Substitutions in a minibinder against a response regulator receiver protein

The starting design is a 66-residue helical minibinder that lies against a response regulator receiver protein from Sphingobacteriaceae, with its second helix making most of the contact.

Target sequence: MTKKKTMLYVEDDSEMQGLIMDILDYEGIEVIMDTGKNLYRLLDEHEVGMILMDENLRWCQGSDLCKQLKSLSNYQHVPVIMISGLWDIPSIALECGADGYIRKPFDMYDIMSTINLHYAHS

Starting design: MSDRTRALLKRHLSDEAYYRELVRRNPGTRVGDLADLNARTVRASLRSFMRDYGVTEEQLAAVAAE

A model of the two together, with the target as the first chain:
Amino acid sequence: MTKKKTMLYVEDDSEMQGLIMDILDYEGIEVIMDTGKNLYRLLDEHEVGMILMDENLRWCQGSDLCKQLKSLSNYQHVPVIMISGLWDIPSIALECGADGYIRKPFDMYDIMSTINLHYAHS
Amino acid sequence: MSDRTRALLKRHLSDEAYYRELVRRNPGTRVGDLADLNARTVRASLRSFMRDYGVTEEQLAAVAAE
Repeated sequence: MTKKKTMLYVEDDSEMQGLIMDILDYEGIEVIMDTGKNLYRLLDEHEVGMILMDENLRWCQGSDLCKQLKSLSNYQHVPVIMISGLWDIPSIALECGADGYIRKPFDMYDIMSTINLHYAHS
Repeated sequence: MSDRTRALLKRHLSDEAYYRELVRRNPGTRVGDLADLNARTVRASLRSFMRDYGVTEEQLAAVAAE
């Protein structure tokens, strides 16, 4: 059984934030919400085991944040999973250096299987 | 809308309906609670997909009525 790890969910839609909180709470996983604007402060303040990153943020594209994160030696080790309904998300994830992706729409199983896969590797 | 998008909407509406039927058959149980969370997950993530692609609620309702 892996140790409990805090997740960071980068999303600015409150319905999606609430849903992800409910899923992770059911699984006993702590989650921190952010719109992308406090990303580095939160990574410095918390032991974050994984970032879930929505591609379509109001103020930027999540793939740009992922690329920036992966270019920085202090943060490049944190797994990043992109979440998107875009058909080309596999290419986007590869290009930005993400560790995986979840295509919208999804069920709870899609979310948890992806999380569990990448926790096993980190 | 494209045939690919329509098929995707149909599949996820079917998944949601499956989970909601499990809720109805298993009230107040762990199975029903998990099914409810799954049904809500499918629906909310479908709405999020619709926003990304500009799919309207009217278009979704039309697909659901097929």

At one end of that helix, binder L34 and L37 rest on target Y26 and M108. The middle, around binder T41 and S45, runs along the target's K104–D107 loop, and the far end reaches its G85–W87 loop. The binder's first helix adds contacts with target W87, P105 and D107. All structures and shifts in binding described here are computational predictions, with no measurement to confirm them.

The first step is S45→L, at a serine that sits against target P105 and F106 and hydrogen-bonds to the F106 backbone. The variant ranks far worse than the start. No reliable bound arrangement emerges, perhaps because leucine is bulkier and cannot make that bond.

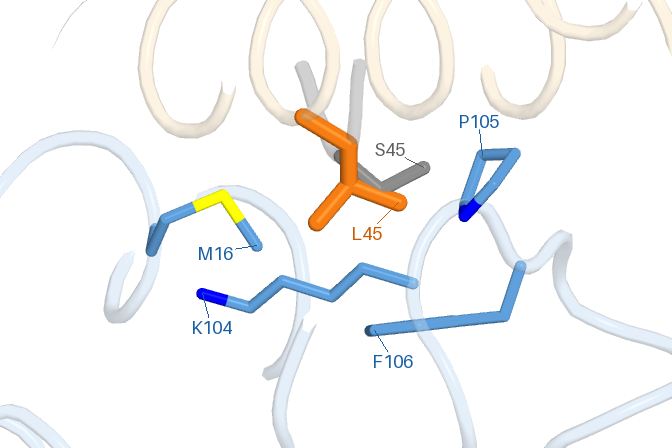
S45→L near target P105 and F106, with the old side chain gray, the new one orange and target residues blue. In every panel, a dashed line is a polar contact in that particular model; the text counts only contacts that most of the models share.

S48→A replaces a serine that touches target M16 and K104 and hydrogen-bonds to the lysine. It ranks about level with the start and is not kept. Alanine retains only the packing against K104, suggesting that this hydrogen bond adds little.

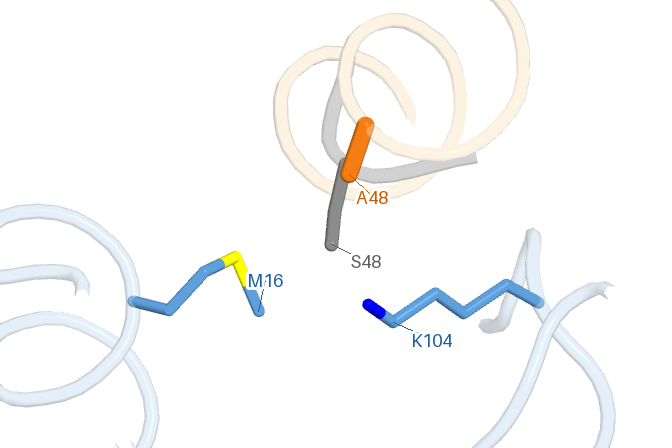
S48→A beside target M16 and K104.

S45→A removes the hydroxyl that bonds to the backbone of target F106. This design is predicted to bind much more weakly. Alanine still touches target P105 and F106, so the missing hydrogen bond is the likely cause.

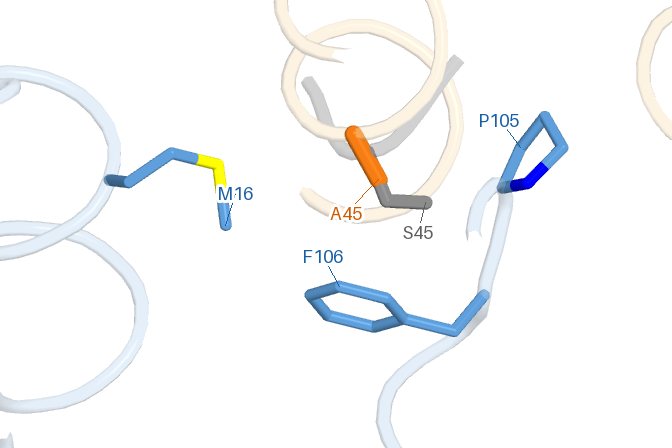
S45→A with target M16, P105 and F106.

F49→L exchanges a ring lying against target G85, K104 and P105 for a branched aliphatic chain. The result is a poorer predicted binder, and the start remains the running best. Leucine reaches the same residues, so its contacts do not explain the drop.

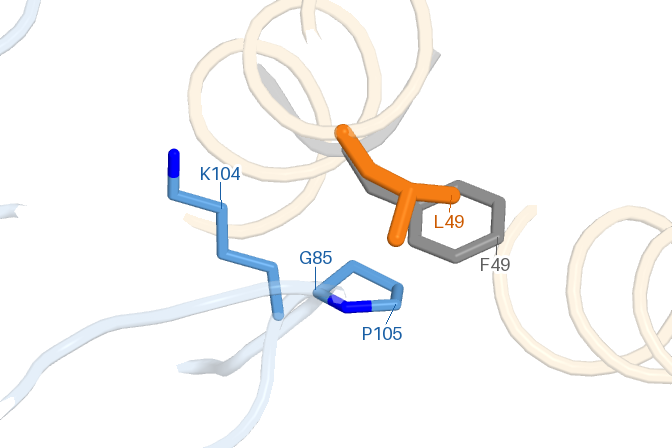
F49→L among target G85, K104 and P105.

Y53→I replaces a tyrosine that contacts target G85 and L86 and hydrogen-bonds to the backbones of G85 and W87. The variant is predicted to bind more tightly and becomes the running best, so later steps carry I53. Isoleucine touches only target L86, while binder D52 gains packing against G85 and binder R47 loses its salt bridge to target E15. A compact hydrophobic group may suit this loop better than a large ring with a polar tip.

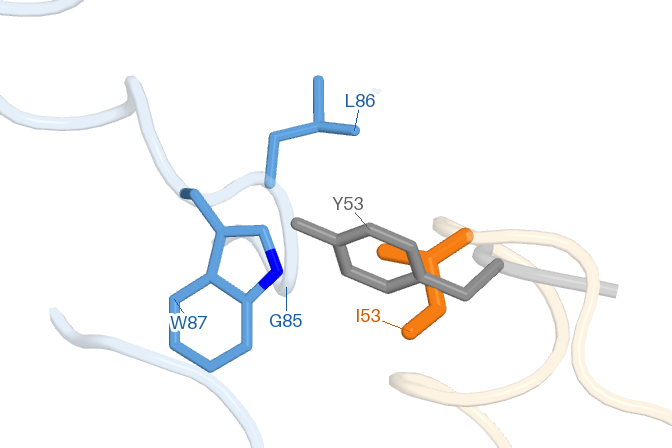
Y53→I at the target's G85, L86 and W87.

S45→V puts a branched, nonpolar side chain in place of the serine bonded to target F106. It scores below the running best. Valine keeps the packing and also reaches target M16, which apparently does not make up for the lost backbone bond. The binder's first helix loses contacts as well.

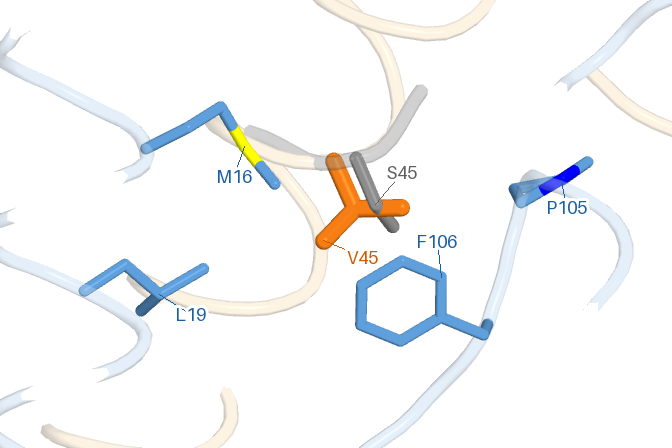
S45→V with target M16, L19, P105 and F106.

L37→Y alters a leucine nestled among target D22, I23, Y26 and M108. The design ranks far worse. It cannot be placed on the target with confidence, and a plausible reason is that the long, rigid phenol does not fit where leucine does.

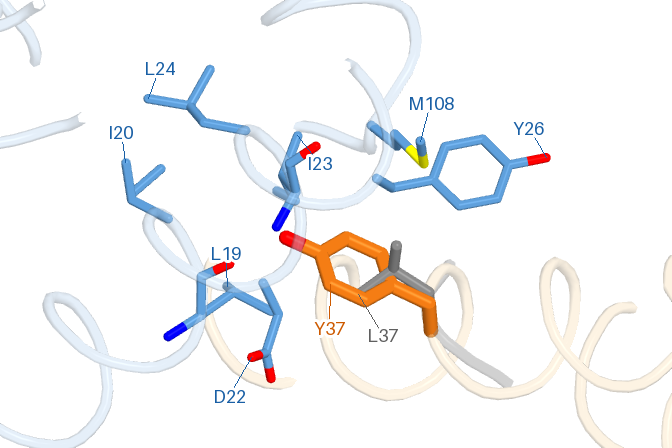
L37→Y overlaid on the earlier design's pose, near target D22, I23, Y26 and M108.

S45→T adds a methyl group to the serine that contacts target P105 and bonds to F106. Predicted binding is about unchanged, and serine stays. Threonine preserves the backbone bond and touches target M16, although binder Y19 and N38 lose hydrogen bonds. Since the similarly shaped valine ranks worse, the hydroxyl appears to be what matters.

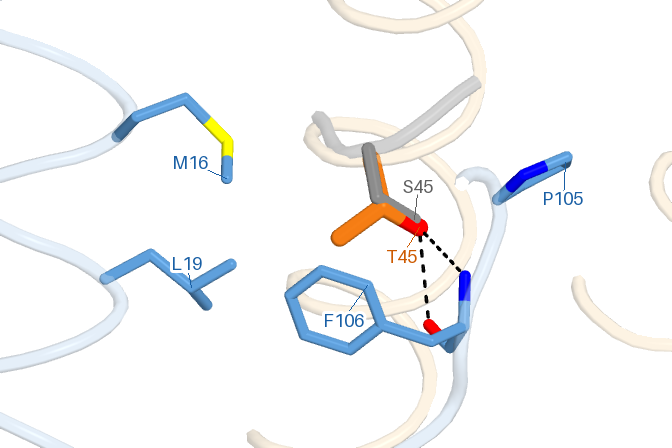
S45→T with target M16, L19, P105 and F106.

R40→K shortens the side chain that forms a salt bridge with target D22, while keeping its charge. The two designs rank about equally, and arginine is retained. Lysine loses the bridge and only grazes target L19, which suggests that the ion pair is dispensable.

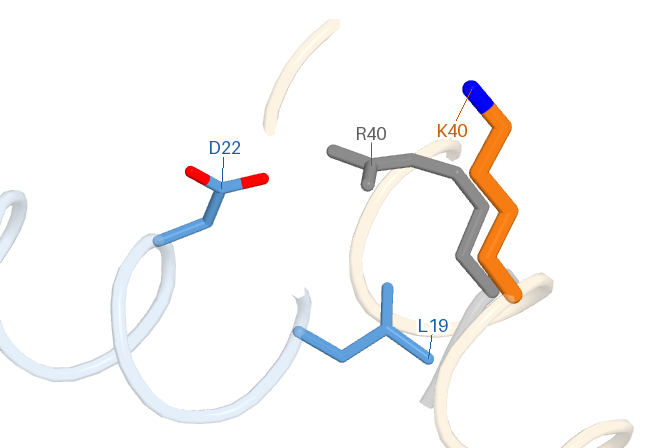
R40→K beside target L19 and D22.

T41→F introduces an aromatic ring where threonine meets target L19, I23, F106 and D107. This is a much poorer predicted binder. The ring reaches target M16 and I20, but binder L8, Y19 and L37 lose contact with target W87, D107 and M108, respectively. Extra bulk at the center may push the surrounding interface apart.

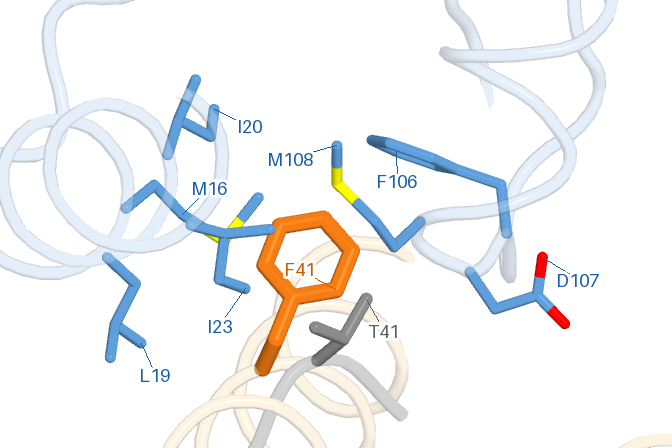
T41→F among target M16, I20, I23, F106 and D107.

D52→R reverses a charge. The aspartate forms a salt bridge with target K104 and a hydrogen bond to the G85 backbone, while lying near the like-charged target D54. The variant ranks worse. Arginine pairs with target E55 and touches N56 and L86, and binder I53 loses its contact with L86. The new ion pair seems an inadequate exchange for the links to K104 and G85.

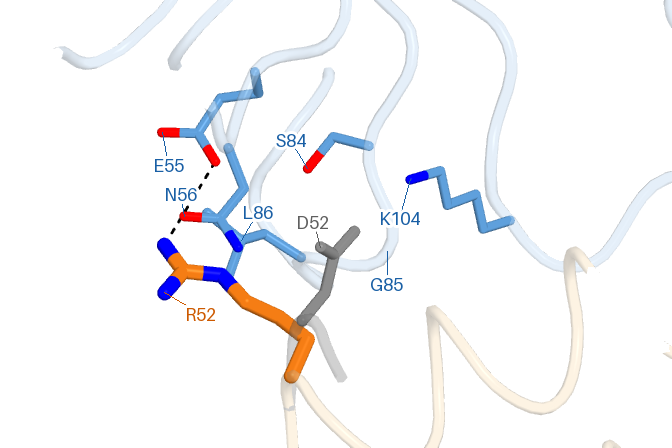
D52→R with target E55, N56, G85, L86 and K104.

On the first helix, R4→K changes a residue that leans on target W87. It scores about level with the running best and is not adopted. Lysine makes the same contact, so either long, basic side chain appears to serve.

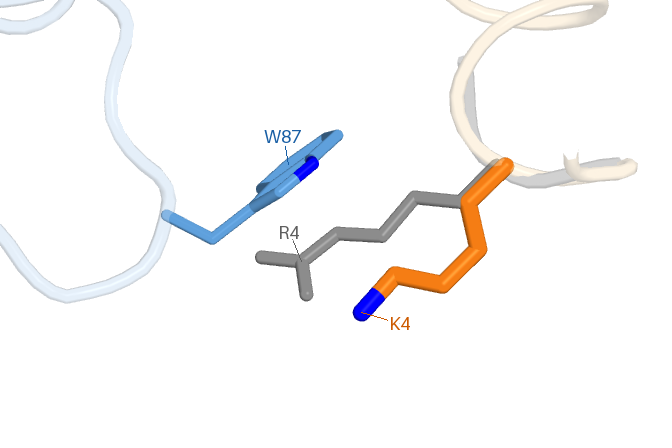
R4→K beside target W87.

L37→D places a carboxylate where leucine contacts target D22, I23, Y26 and M108. The design is predicted to bind far more weakly. The binder sits differently, and the aspartate finds no lasting partner. A negative charge probably suits neither the hydrophobic patch nor the neighboring target D22.

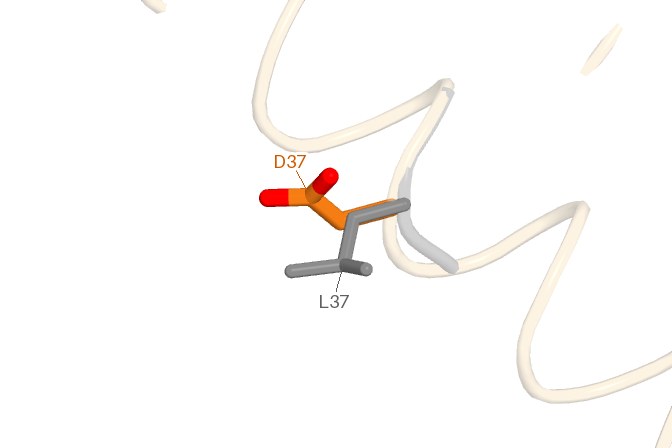
L37→D with the old binder overlaid on the new pose and no target residue near enough to draw.

A44→N swaps a methyl group resting against target E15 for a larger, polar amide. It scores far below the running best. No dependable complex is predicted, possibly because the helix passes too close to the target here to admit asparagine.

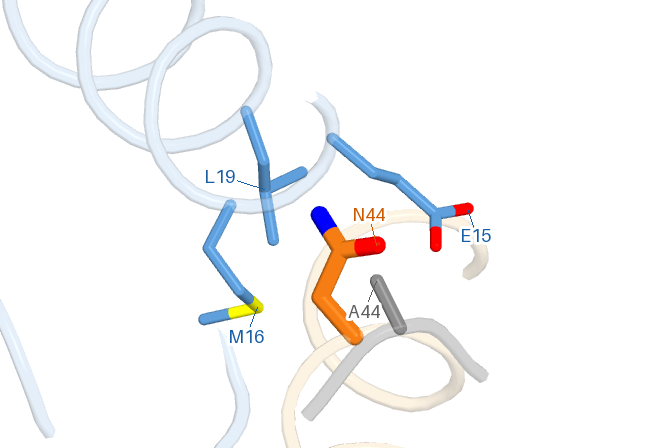
A44→N overlaid on the earlier design's pose, near target E15, M16 and L19.

F49→S removes the ring that, in the running best, touches target G85, W87, K104 and P105. The ranking hardly moves, and phenylalanine stays. Serine keeps only the contacts with K104 and P105. The ring thus seems inessential, and the earlier drop with leucine, tested while the binder still had Y53, cannot simply be put down to lost size.

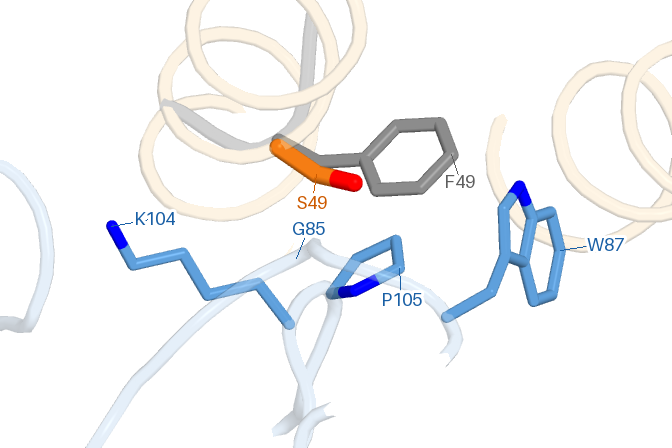
F49→S among target G85, W87, K104 and P105.

I53→V trims a carbon from the side chain that rests on target L86. The variant is a comparable predicted binder and is not carried forward. Valine merely brushes target G85 and L86, so the earlier gain here may owe more to removing tyrosine than to close packing by isoleucine.

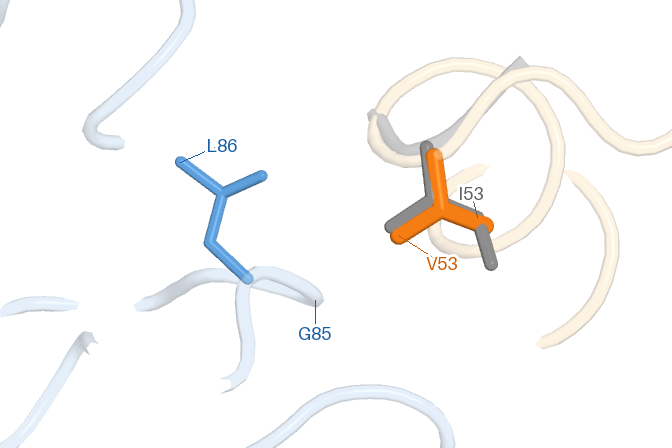
I53→V beside target G85 and L86.

S48→A recurs, now alongside I53, at the serine that touches target M16 and hydrogen-bonds to K104. It again ranks about the same, and serine remains. Alanine contacts only K104, which supports the view that this hydroxyl is optional.

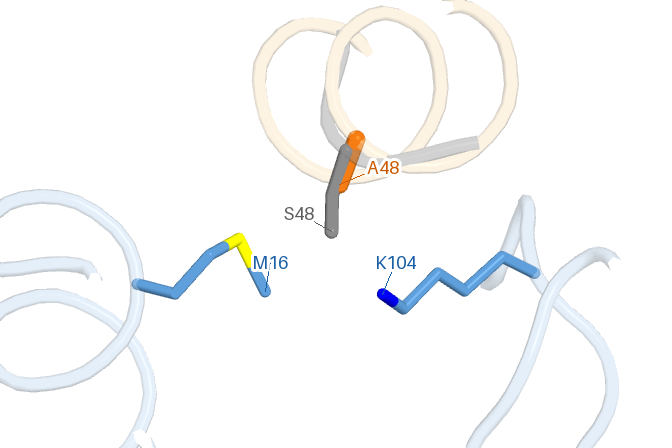
S48→A with target M16 and K104.

S45→D substitutes a carboxylate for the hydroxyl at target P105 and F106. The design ranks far worse. Its placement is uncertain, but aspartate cannot donate a hydrogen bond as a hydroxyl can, and burying its charge is likely to be costly.

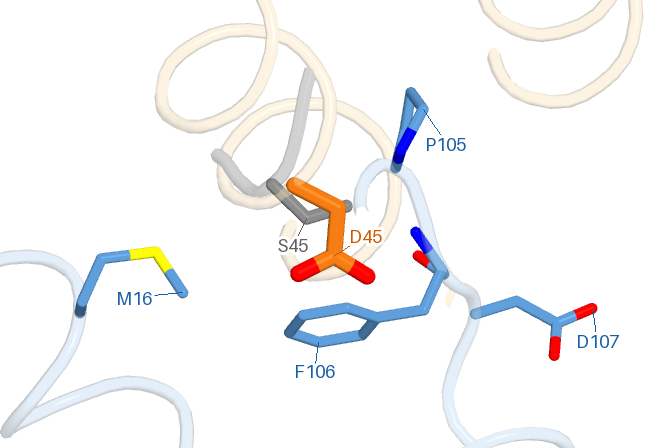
S45→D overlaid on the earlier design's pose, near target M16, P105, F106 and D107.

L8→V shortens a first-helix side chain that lies against target W87 and P105. The variant is a better predicted binder and becomes the running best. Valine touches the same residues, so the contacts leave the gain unexplained, though a smaller group may fit more comfortably.

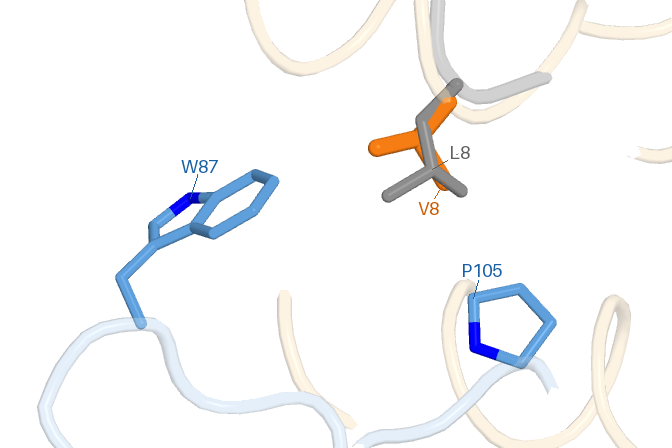
L8→V beside target W87 and P105.

The best design overall is L8→V/Y53→I. It ranks far better than the start, and its interface is predicted with confidence.

Final design: MSDRTRAVLKRHLSDEAYYRELVRRNPGTRVGDLADLNARTVRASLRSFMRDIGVTEEQLAAVAAE

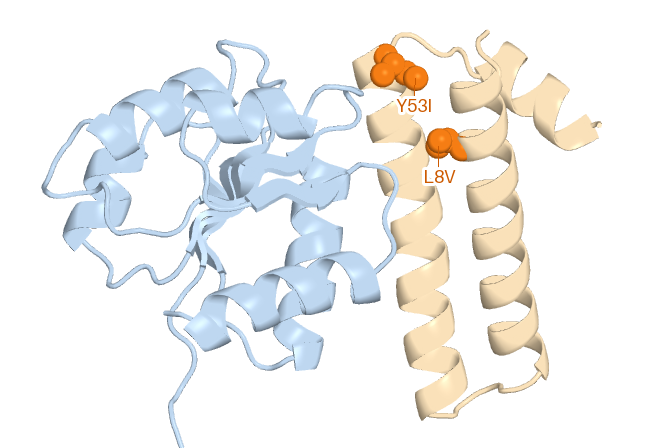
The final complex, with the target pale blue, the binder pale orange and the side chains of L8→V/Y53→I as orange spheres.

The predictions favor a helix that fits closely against the target's K104–D107 loop and the neighboring helical surface, with binder positions 37, 41, 44 and 45 carrying the interface. Position 45 calls for a small hydroxyl side chain, serine or threonine, bonded to the backbone of target F106. Positions 41 and 44 do best with the compact threonine and alanine, and position 37 with leucine against target I23 and M108. Aspartate is preferred to arginine at 52, where it links target K104 and G85.

Toward the edge, the predictions favor modest branched hydrophobic residues: valine at binder position 8, against target W87 and P105, and isoleucine or valine at 53, near target L86. The binder tolerates lysine at 4 and 40, alanine at 48 and serine at 49, although leucine at 49 is disfavored. The main things to avoid are added bulk at 41 or 44, tyrosine or a negative charge at 37, and loss of the hydroxyl at 45.